# Side-chain replacements in a minibinder against lipoprotein LpqN

The target is lipoprotein LpqN from Pseudoclavibacter.

Target sequence: MSGDQVRRLTLPSGDFPAFPQISIDVPAGWEPLQWAGSVLGARHLVATNGFNPNVLVTIERWPGTISHEDALTVLRQRITQGGGKERSAESSAEGQPSHYVESTQQDPRLGGLEVRSKMVVLHRGPVTEIVTAVGTSTAAQSAHIGKDIAAIVRGLQVEVAS

Starting binder sequence: GMSAADRAIVERALRAYDAFIMRQLFSAGGGDDPVAAMGRFYSRRELEDLRRLARRALRVRGLPAVARFRLDRFLRFLDYFLENS

Predicted starting complex, target first:
């Protein structure tokens, strides 16, 4: 094998930072959930109409710097492209910049869904890392546990080792 | 750079990817079968159409690396769902 054209690229490295430590705090009655495209998740043990309320966390990296405003625009576009409708949004510049958005979604079988999203934006050297928690329940379920789901989502913590 | 027509193809494919990912996340509460869950949003023909669109977008010259990464991931999801539906 010719070694003249081979370089090792590694994760972690200066060009590819280590993934952050990510956590959510779940109350009693929730268990871990594995779902495609997510890195962390939990579901409520009690289903209604075959649907378990859940919170899923995703990570993505974008080359360069994505502004706080552009990250929110991306979140809003994803909600709309998924067929959702925004109900409220708030942003925080304190500590880690983040966005919290509440929206609704229609599901053909389940009817109205309540969706709660928190997006944390990290500038990590050559990349912008976006960590998003998404909590989902039916409208009926939200009447009883919506505050719990909001607390789980708002409690998303993203820590970078130093 | 990309022509206007090529940009439109890539943008359409990326919007479809965003919609697909969000719908996949929204369906997680319905059980352990992602294929059945996604069948509520997409017919087999629609998935095949999306695969053709993503493949066409991947052939565009000057495609940014981030777009190529996302569309490659989209194709992997589409292939999985088509093979298992």
């Amino acid at each position: 094998m010719s070694g003249d054209q081979v370089r090792r690229l590694t994760l972690p490295s200066g060009d590819f930072p280590a993934f952050p430590q990510i956590s959510i705090d779940v109350p009693a009655g929730w268990e871990p959930l594995q779902w495609a495209g997510s890195v962390l998740g939990a579901r409520h043990l009690v289903a209604t109409n075959g649907f378990n309320p859940n919170v899923l966390v995703t990570i993505e990296r974008w080359p360069g710097t994505i502004s706080h405003e552009d990250a929110l625009t991306v979140l809003r576009q994803r909600i709309t492209q998924g067929g959702g409708k925004e109900r409220s949004a708030e942003s925080s510049a304190e500590g880690q910049p983040s966005h919290y958005v509440e929206s609704t979604q229609q599901d053909p079988r389940l009817g109205g869904l309540e969706v709660r999203s928190k997006m944390v934006v990290l500038h990590r050297g050559p990349v912008t890392e976006i960590v998003t928690a998404v909590g989902t329940s039916t409208a009926a379920q939200s009447a009883h546990i919506g505050k719990d789901i909001a607390a789980i989502v708002r409690g998303l913590q993203v820590e970078v080792a130093s | 750079g990309m022509s206007a027509a090529d940009r439109a193809i890539v943008e359409r494919a990326l919007r479809a990817y965003d919609a697909f990912i969000m719908r996949q996340l929204f369906s997680a509460g319905g059980g352990d079968d992602p294929v059945a869950a996604m069948g509520r949003f997409y017919s087999r023909r629609e998935l095949e159409d999306l695969r053709r669109l993503a493949r066409r977008a991947l052939r565009v010259r000057g495609l940014p690396a981030v777009a190529r990464f996302r569309l490659d991931r989209f194709l992997r999801f589409l292939d999985y769902f088509l093979e298992n539906s």

All structures and binding effects described here are inferred by computation rather than observed in experiments.

## The end of helix 1 and the adjoining loop

The first design replaces Phe26 in binder helix 1 with threonine (Phe26Thr), and computed binding goes up sharply. The starting binder has no reliably modelled position on the target, so the contacts of Phe26 are unknown. Thr26 hydrogen-bonds to target Gln105 and packs against both Gln105 and Val115. A small side chain bearing a hydroxyl and a methyl group plausibly suits this partly polar, partly nonpolar site. This design becomes the reference, the best so far, on which new designs are built and against which they are judged.

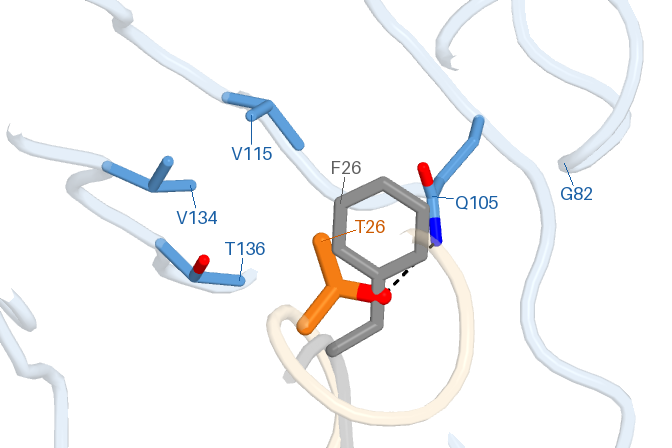
Phe26Thr beside target Gln105 and Val115, with the old side chain in gray, the new one in orange and target residues in blue. Each close-up shows one of several predicted models, with close polar atoms joined by dashes; only those that persist from model to model count as bonds in the text.

Gly29His, in the binder loop after helix 1, is predicted to diminish binding greatly. Gly29 forms a hydrogen bond from its own backbone to that of target Asn52. Histidine loses this bond and rests against target Phe51. Binder Ala28 gains a backbone hydrogen bond to target Asn54, but binder Met22 and Arg73 lose their packing with target Gly82 and Glu60, respectively. Glycine stays.

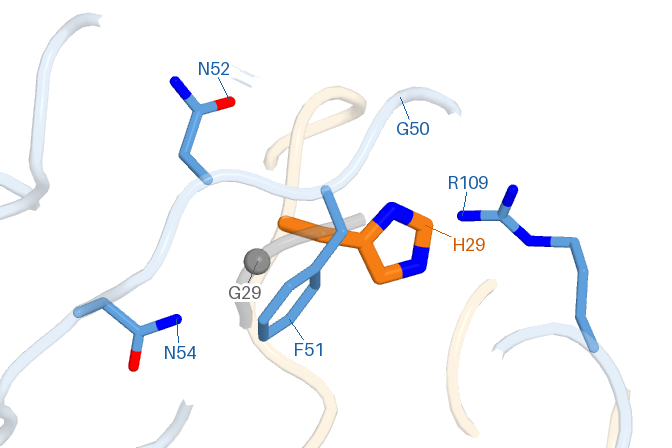
Gly29His with target Phe51, Asn52 and Asn54.

With Ala28Val, one step earlier in the loop, computed binding goes down steeply. Alanine lies against target Trp35 and Leu56, and valine reaches Leu33 and Asn54 as well. New contacts also form elsewhere, yet the bond between binder Gly29 and target Asn52 disappears. The branched side chain may nudge the loop out of place, at a cost that extra packing cannot repay.

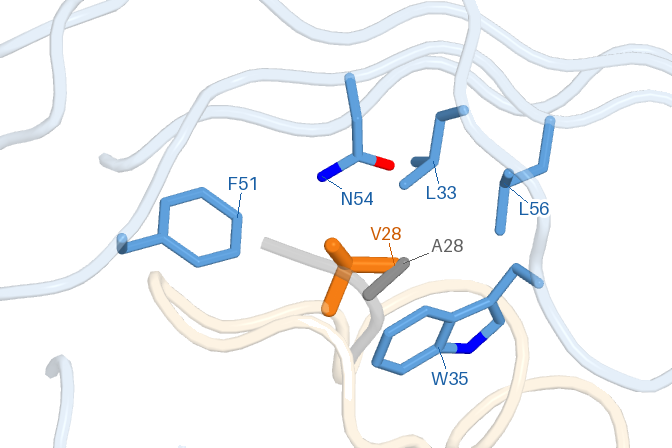
Ala28Val among target Leu33, Trp35, Asn54 and Leu56.

Gly29Ser puts a small polar side chain in the loop and is predicted to diminish binding severely. Serine hydrogen-bonds to the backbone of target Gly50, and the backbones of binder Ala28 and Gly30 gain bonds to target Asn54 and Arg43. The backbone link to target Asn52 is again missing, which suggests that the placement of hydrogen bonds matters more here than their number.

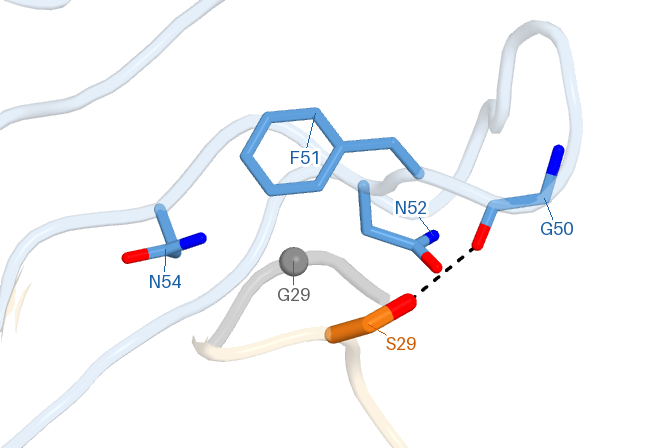
Gly29Ser near target Gly50, Asn52 and Asn54.

Computed binding also goes far down with Gly29Asn. The new side chain bonds to the backbone of target Gly50 and Asn52 and touches Phe51. Reaching Asn52 through a side chain appears to be no substitute for the direct pairing of backbones that glycine allows. The reference still carries only Phe26Thr.

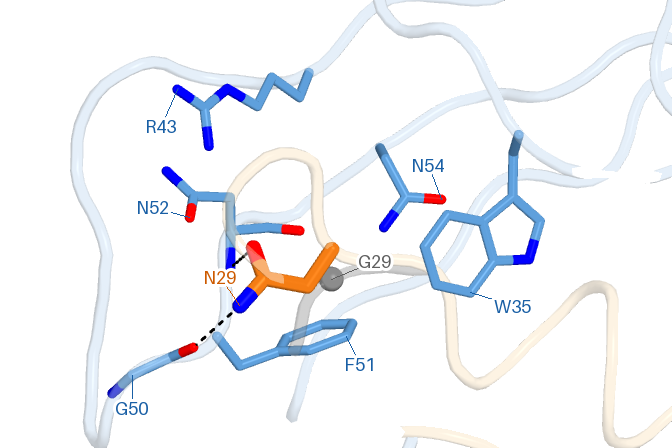
Gly29Asn alongside target Gly50, Phe51 and Asn52.

## Helix 4 and the target strand

Phe69Tyr, in binder helix 4, is predicted to boost binding greatly. Phenylalanine lies along target Arg61, Trp62 and Pro63, and tyrosine keeps those contacts while extending to Glu60. Next to it, binder Arg70 gains packing with target Val74. The added hydroxyl may suit the polar end of this patch, although no hydrogen bond is evident and the small change in contacts only partly explains so large a gain. This design becomes the reference.

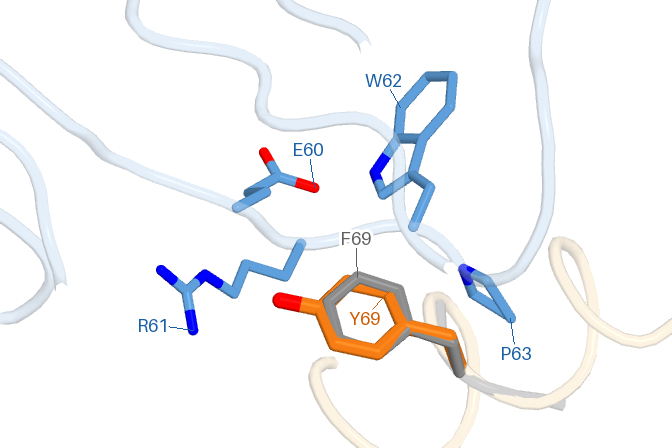
Phe69Tyr with target Glu60, Arg61, Trp62 and Pro63.

## The face of helix 1 and the length of the loop

Gly30Ser leaves computed binding about the same. Binder Gly30 only grazes target Gly50, Phe51 and Arg109, and serine adds an equally faint contact with Leu110. Unlike its neighbour at position 29, this loop position seems to have room for a small side chain. The replacement brings no clear gain and is not carried forward.

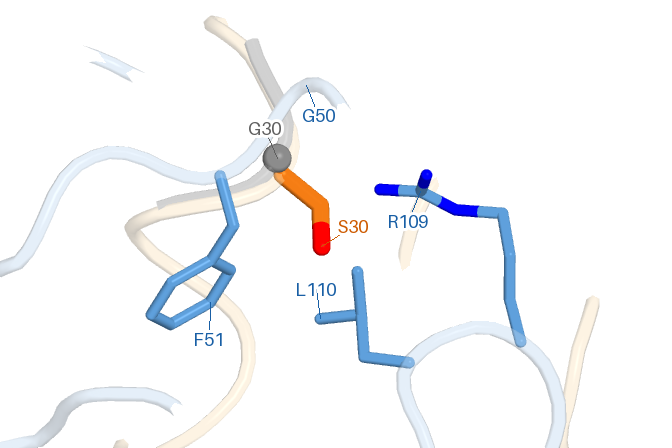
Gly30Ser near target Gly50, Phe51, Arg109 and Leu110.

In helix 1, Met22Leu sends computed binding sharply down. Methionine spans target Arg78, Ile79 and Gly82 on the face of a helix. Leucine keeps the first two but exchanges Gly82 for Gln105, and binder Arg70 parts from target Val74. Both side chains are hydrophobic, so shape is the likely cause: flexible, unbranched methionine can lie over the space beside a glycine in a way that forked leucine may not.

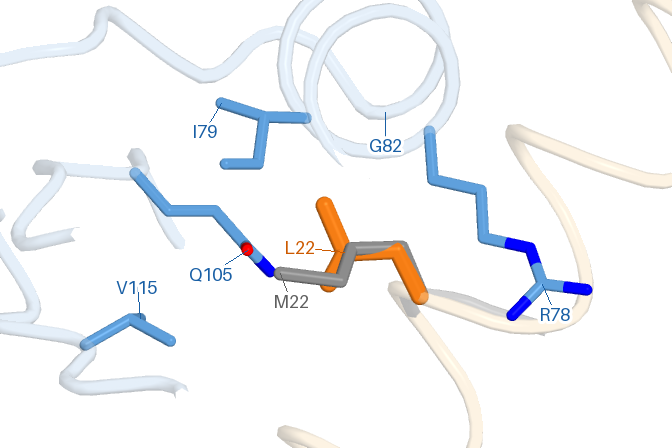
Met22Leu beside target Arg78, Ile79, Gly82 and Gln105.

The loop replacement Asp33Gly has little predicted effect on binding. Either residue merely brushes target Trp35, so the aspartate seems to contribute little to the interface. Binder Ala28 loses contact with target Leu56 at no evident cost. The reference is unchanged.

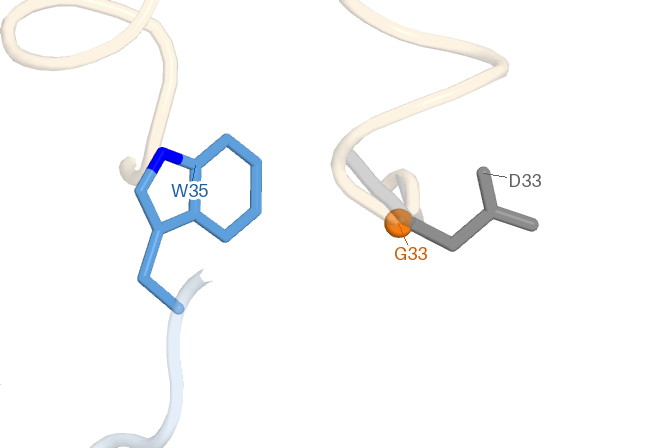
Asp33Gly and target Trp35.

Gly29Trp is predicted to diminish binding by a wide margin. The large ring packs against target Phe51, Arg109 and Leu110, but the backbone bond to Asn52 is gone. Histidine, serine, asparagine and tryptophan differ widely in size and polarity, and all lose this same bond. The loop probably needs a conformation, or a closeness of approach, that is easiest with no side chain at all.

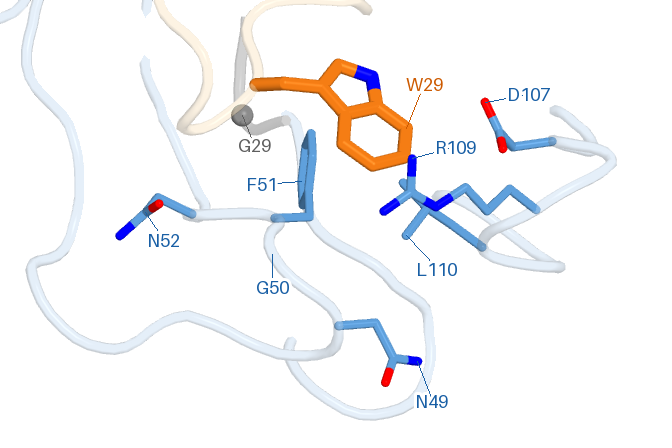
Gly29Trp among target Phe51, Asn52, Arg109 and Leu110.

With Thr26Val in helix 1, computed binding goes down. Valine has nearly the shape of threonine, with a methyl group in place of the hydroxyl. It still touches target Gln105 but cannot hydrogen-bond to it, and its other contact shifts from Val115 to Leu113. Threonine thus outperforms both valine and phenylalanine, suggesting that its hydroxyl matters along with its compact size.

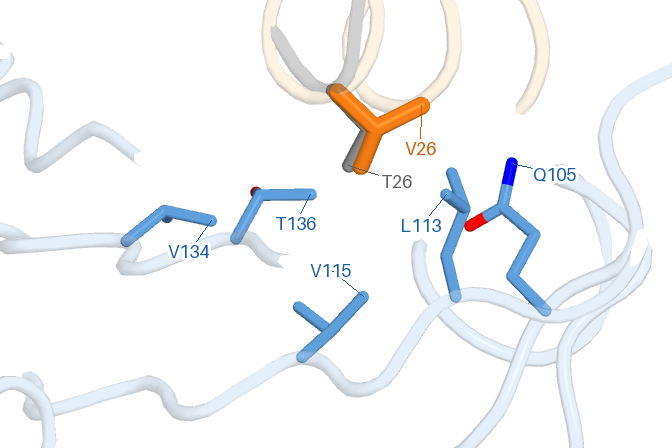
Thr26Val with target Gln105, Leu113 and Val115.

## Around target Trp35 and Gln81

Computed binding holds steady with Pro34Asp, at the start of binder helix 2. Aspartate sits against target Trp35 and Ala36 just as proline does, so this contact does not appear to require the proline ring. The reference keeps Pro34.

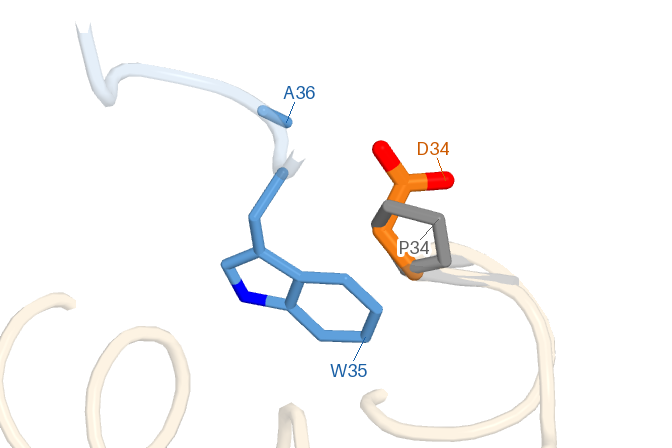
Pro34Asp beside target Trp35 and Ala36.

Arg15Ala, in helix 1, is predicted to leave binding much as it is. Both residues pack against target Gln81, which implies that the long, charged end of arginine adds little. The replacement is not kept.

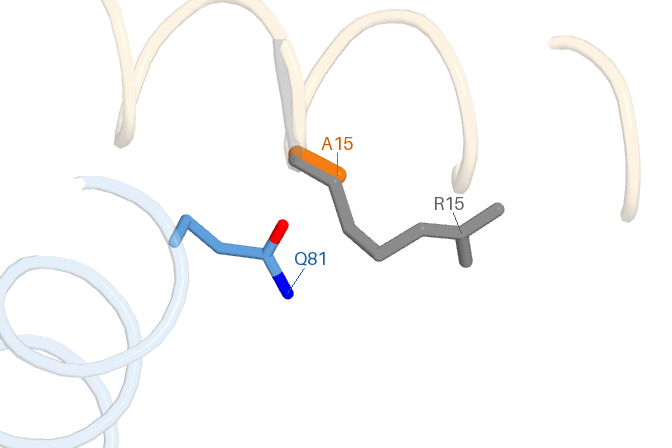
Arg15Ala and target Gln81.

Lengthening an acidic loop residue with Asp32Glu makes no appreciable difference to computed binding. Aspartate has only a glancing contact with target Trp35, and glutamate finds no firmer partner despite its longer reach. Asp32 remains.

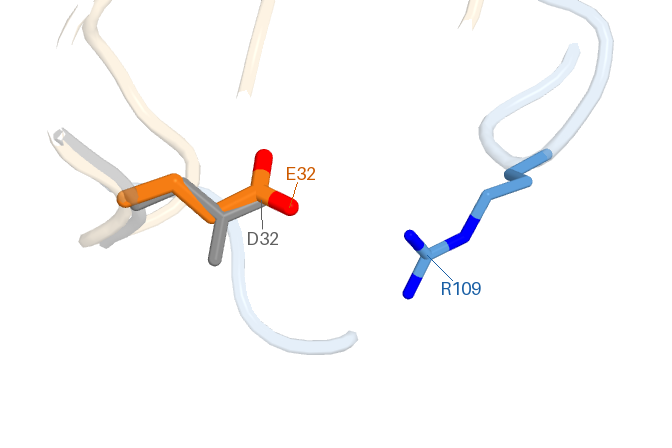
Asp32Glu shown with target Arg109.

Ala37Glu, in helix 2, likewise leaves computed binding level and is not retained. Glutamate preserves the packing of alanine against target Trp35. Elsewhere, binder Asp32 gains a salt bridge to target Arg43, while binder Arg70 loses contact with target Val74. These changes may offset each other, or both may be minor.

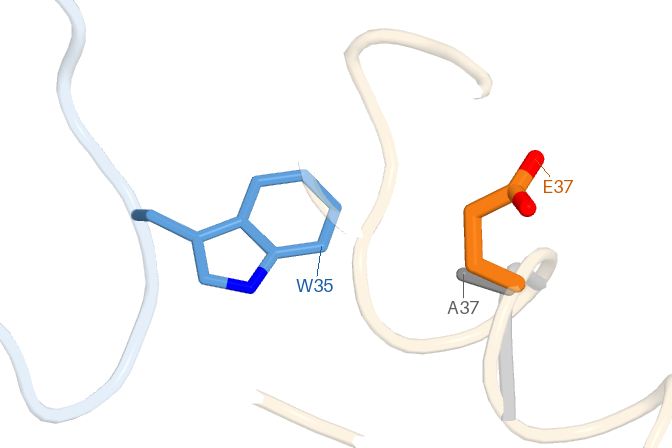
Ala37Glu next to target Trp35.

Back in the loop, Ala28Met is predicted to diminish binding strongly. Methionine touches the same target residues as alanine, Trp35 and Leu56, but Trp35 loses both its hydrogen bond with the backbone of binder Gln24 and its packing with binder Ala37. A new salt bridge from binder Arg73 to target Glu60 does not make up the difference. Valine and methionine at position 28 each cost a nearby backbone hydrogen bond, which points to a space too tight for either.

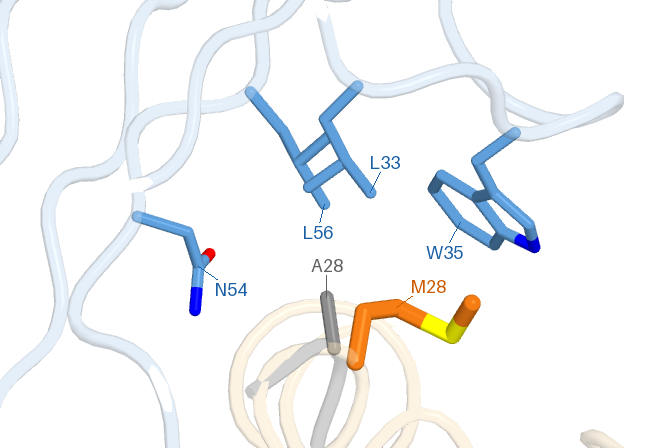
Ala28Met among target Leu33, Trp35, Asn54 and Leu56.

With Gln24Leu in helix 1, computed binding goes up. Glutamine packs against target Trp35, bonds to it through the binder backbone, and uses its side chain to hydrogen-bond to the backbone of target Ala36. Leucine keeps both interactions with Trp35 and trades the bond to Ala36 for packing. A nonpolar side chain plausibly suits these two hydrophobic residues better than an amide, which must shed water to make its bond. This design becomes the reference.

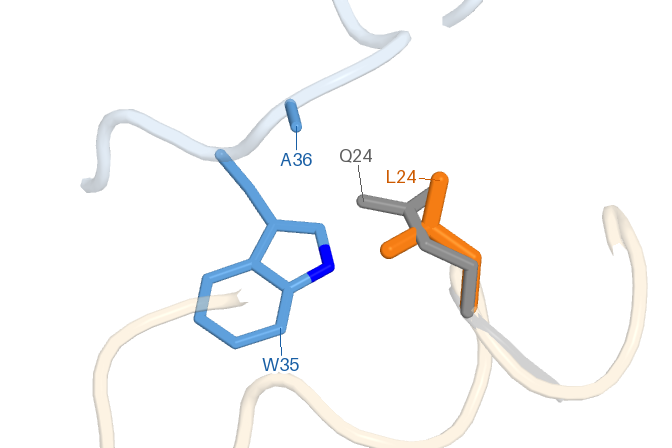
Gln24Leu with target Trp35 and Ala36.

At the neighbouring helix position, Arg23Val leaves computed binding essentially unchanged. Arginine only skims target Gln81 and Gly82, and valine makes no persistent contact with the target, so there seems to be little to lose here. Arg23 stays.

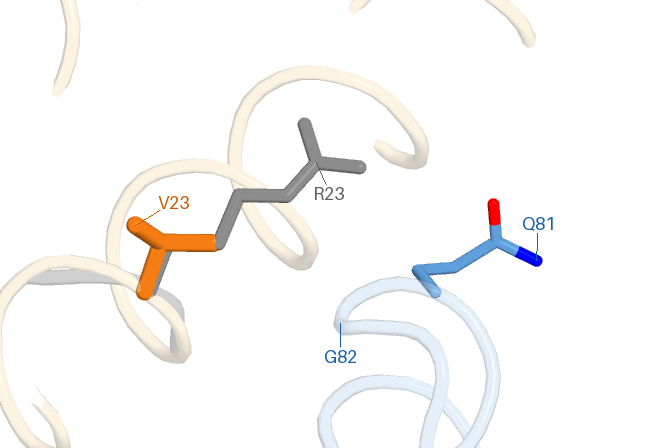
Arg23Val near target Gln81 and Gly82.

## The whole interface

The best design overall carries Gln24Leu, Phe26Thr and Phe69Tyr. Its computed binding is far above that of the starting binder, and its interface is modelled with confidence.

Final binder sequence: GMSAADRAIVERALRAYDAFIMRLLTSAGGGDDPVAAMGRFYSRRELEDLRRLARRALRVRGLPAVARYRLDRFLRFLDYFLENS

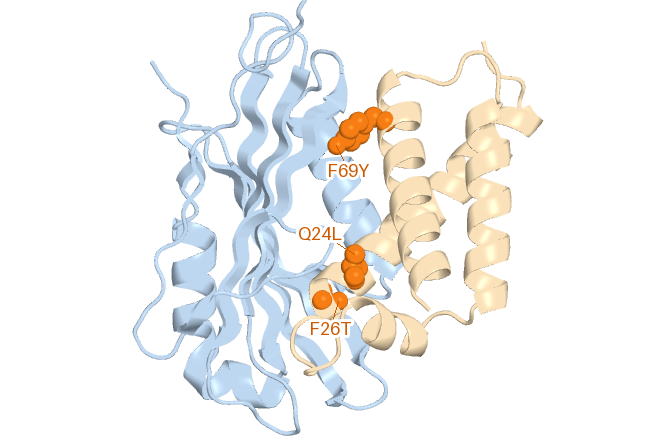
The final complex, with the target in pale blue, the binder in pale orange and the side chains that differ from the start as orange spheres.

On binder helix 1, the predictions favor flexible methionine at position 22 against target Arg78, Ile79 and Gly82, hydrophobic leucine at 24 against Trp35 and Ala36, and compact threonine at 26, whose hydroxyl can bond to Gln105. In the loop they favor small alanine at 28 and glycine at 29, leaving the backbone free to pair with target Asn52. On helix 4 they favor tyrosine at 69, lying along target Glu60 to Pro63. Modelled salt bridges from binder Asp18 and Arg40 to target Arg78 and Asp107 accompany these contacts, although no replacement tests them.

Binder positions 15, 23, 30, 32, 33, 34 and 37 each tolerate the one replacement tried, without clear benefit. The predictions argue against adding a side chain at 29, enlarging the one at 28, putting branched leucine at 22 or removing the hydroxyl at 26. In the loop especially, they favor preserving close backbone hydrogen bonds over gaining extra side-chain contacts.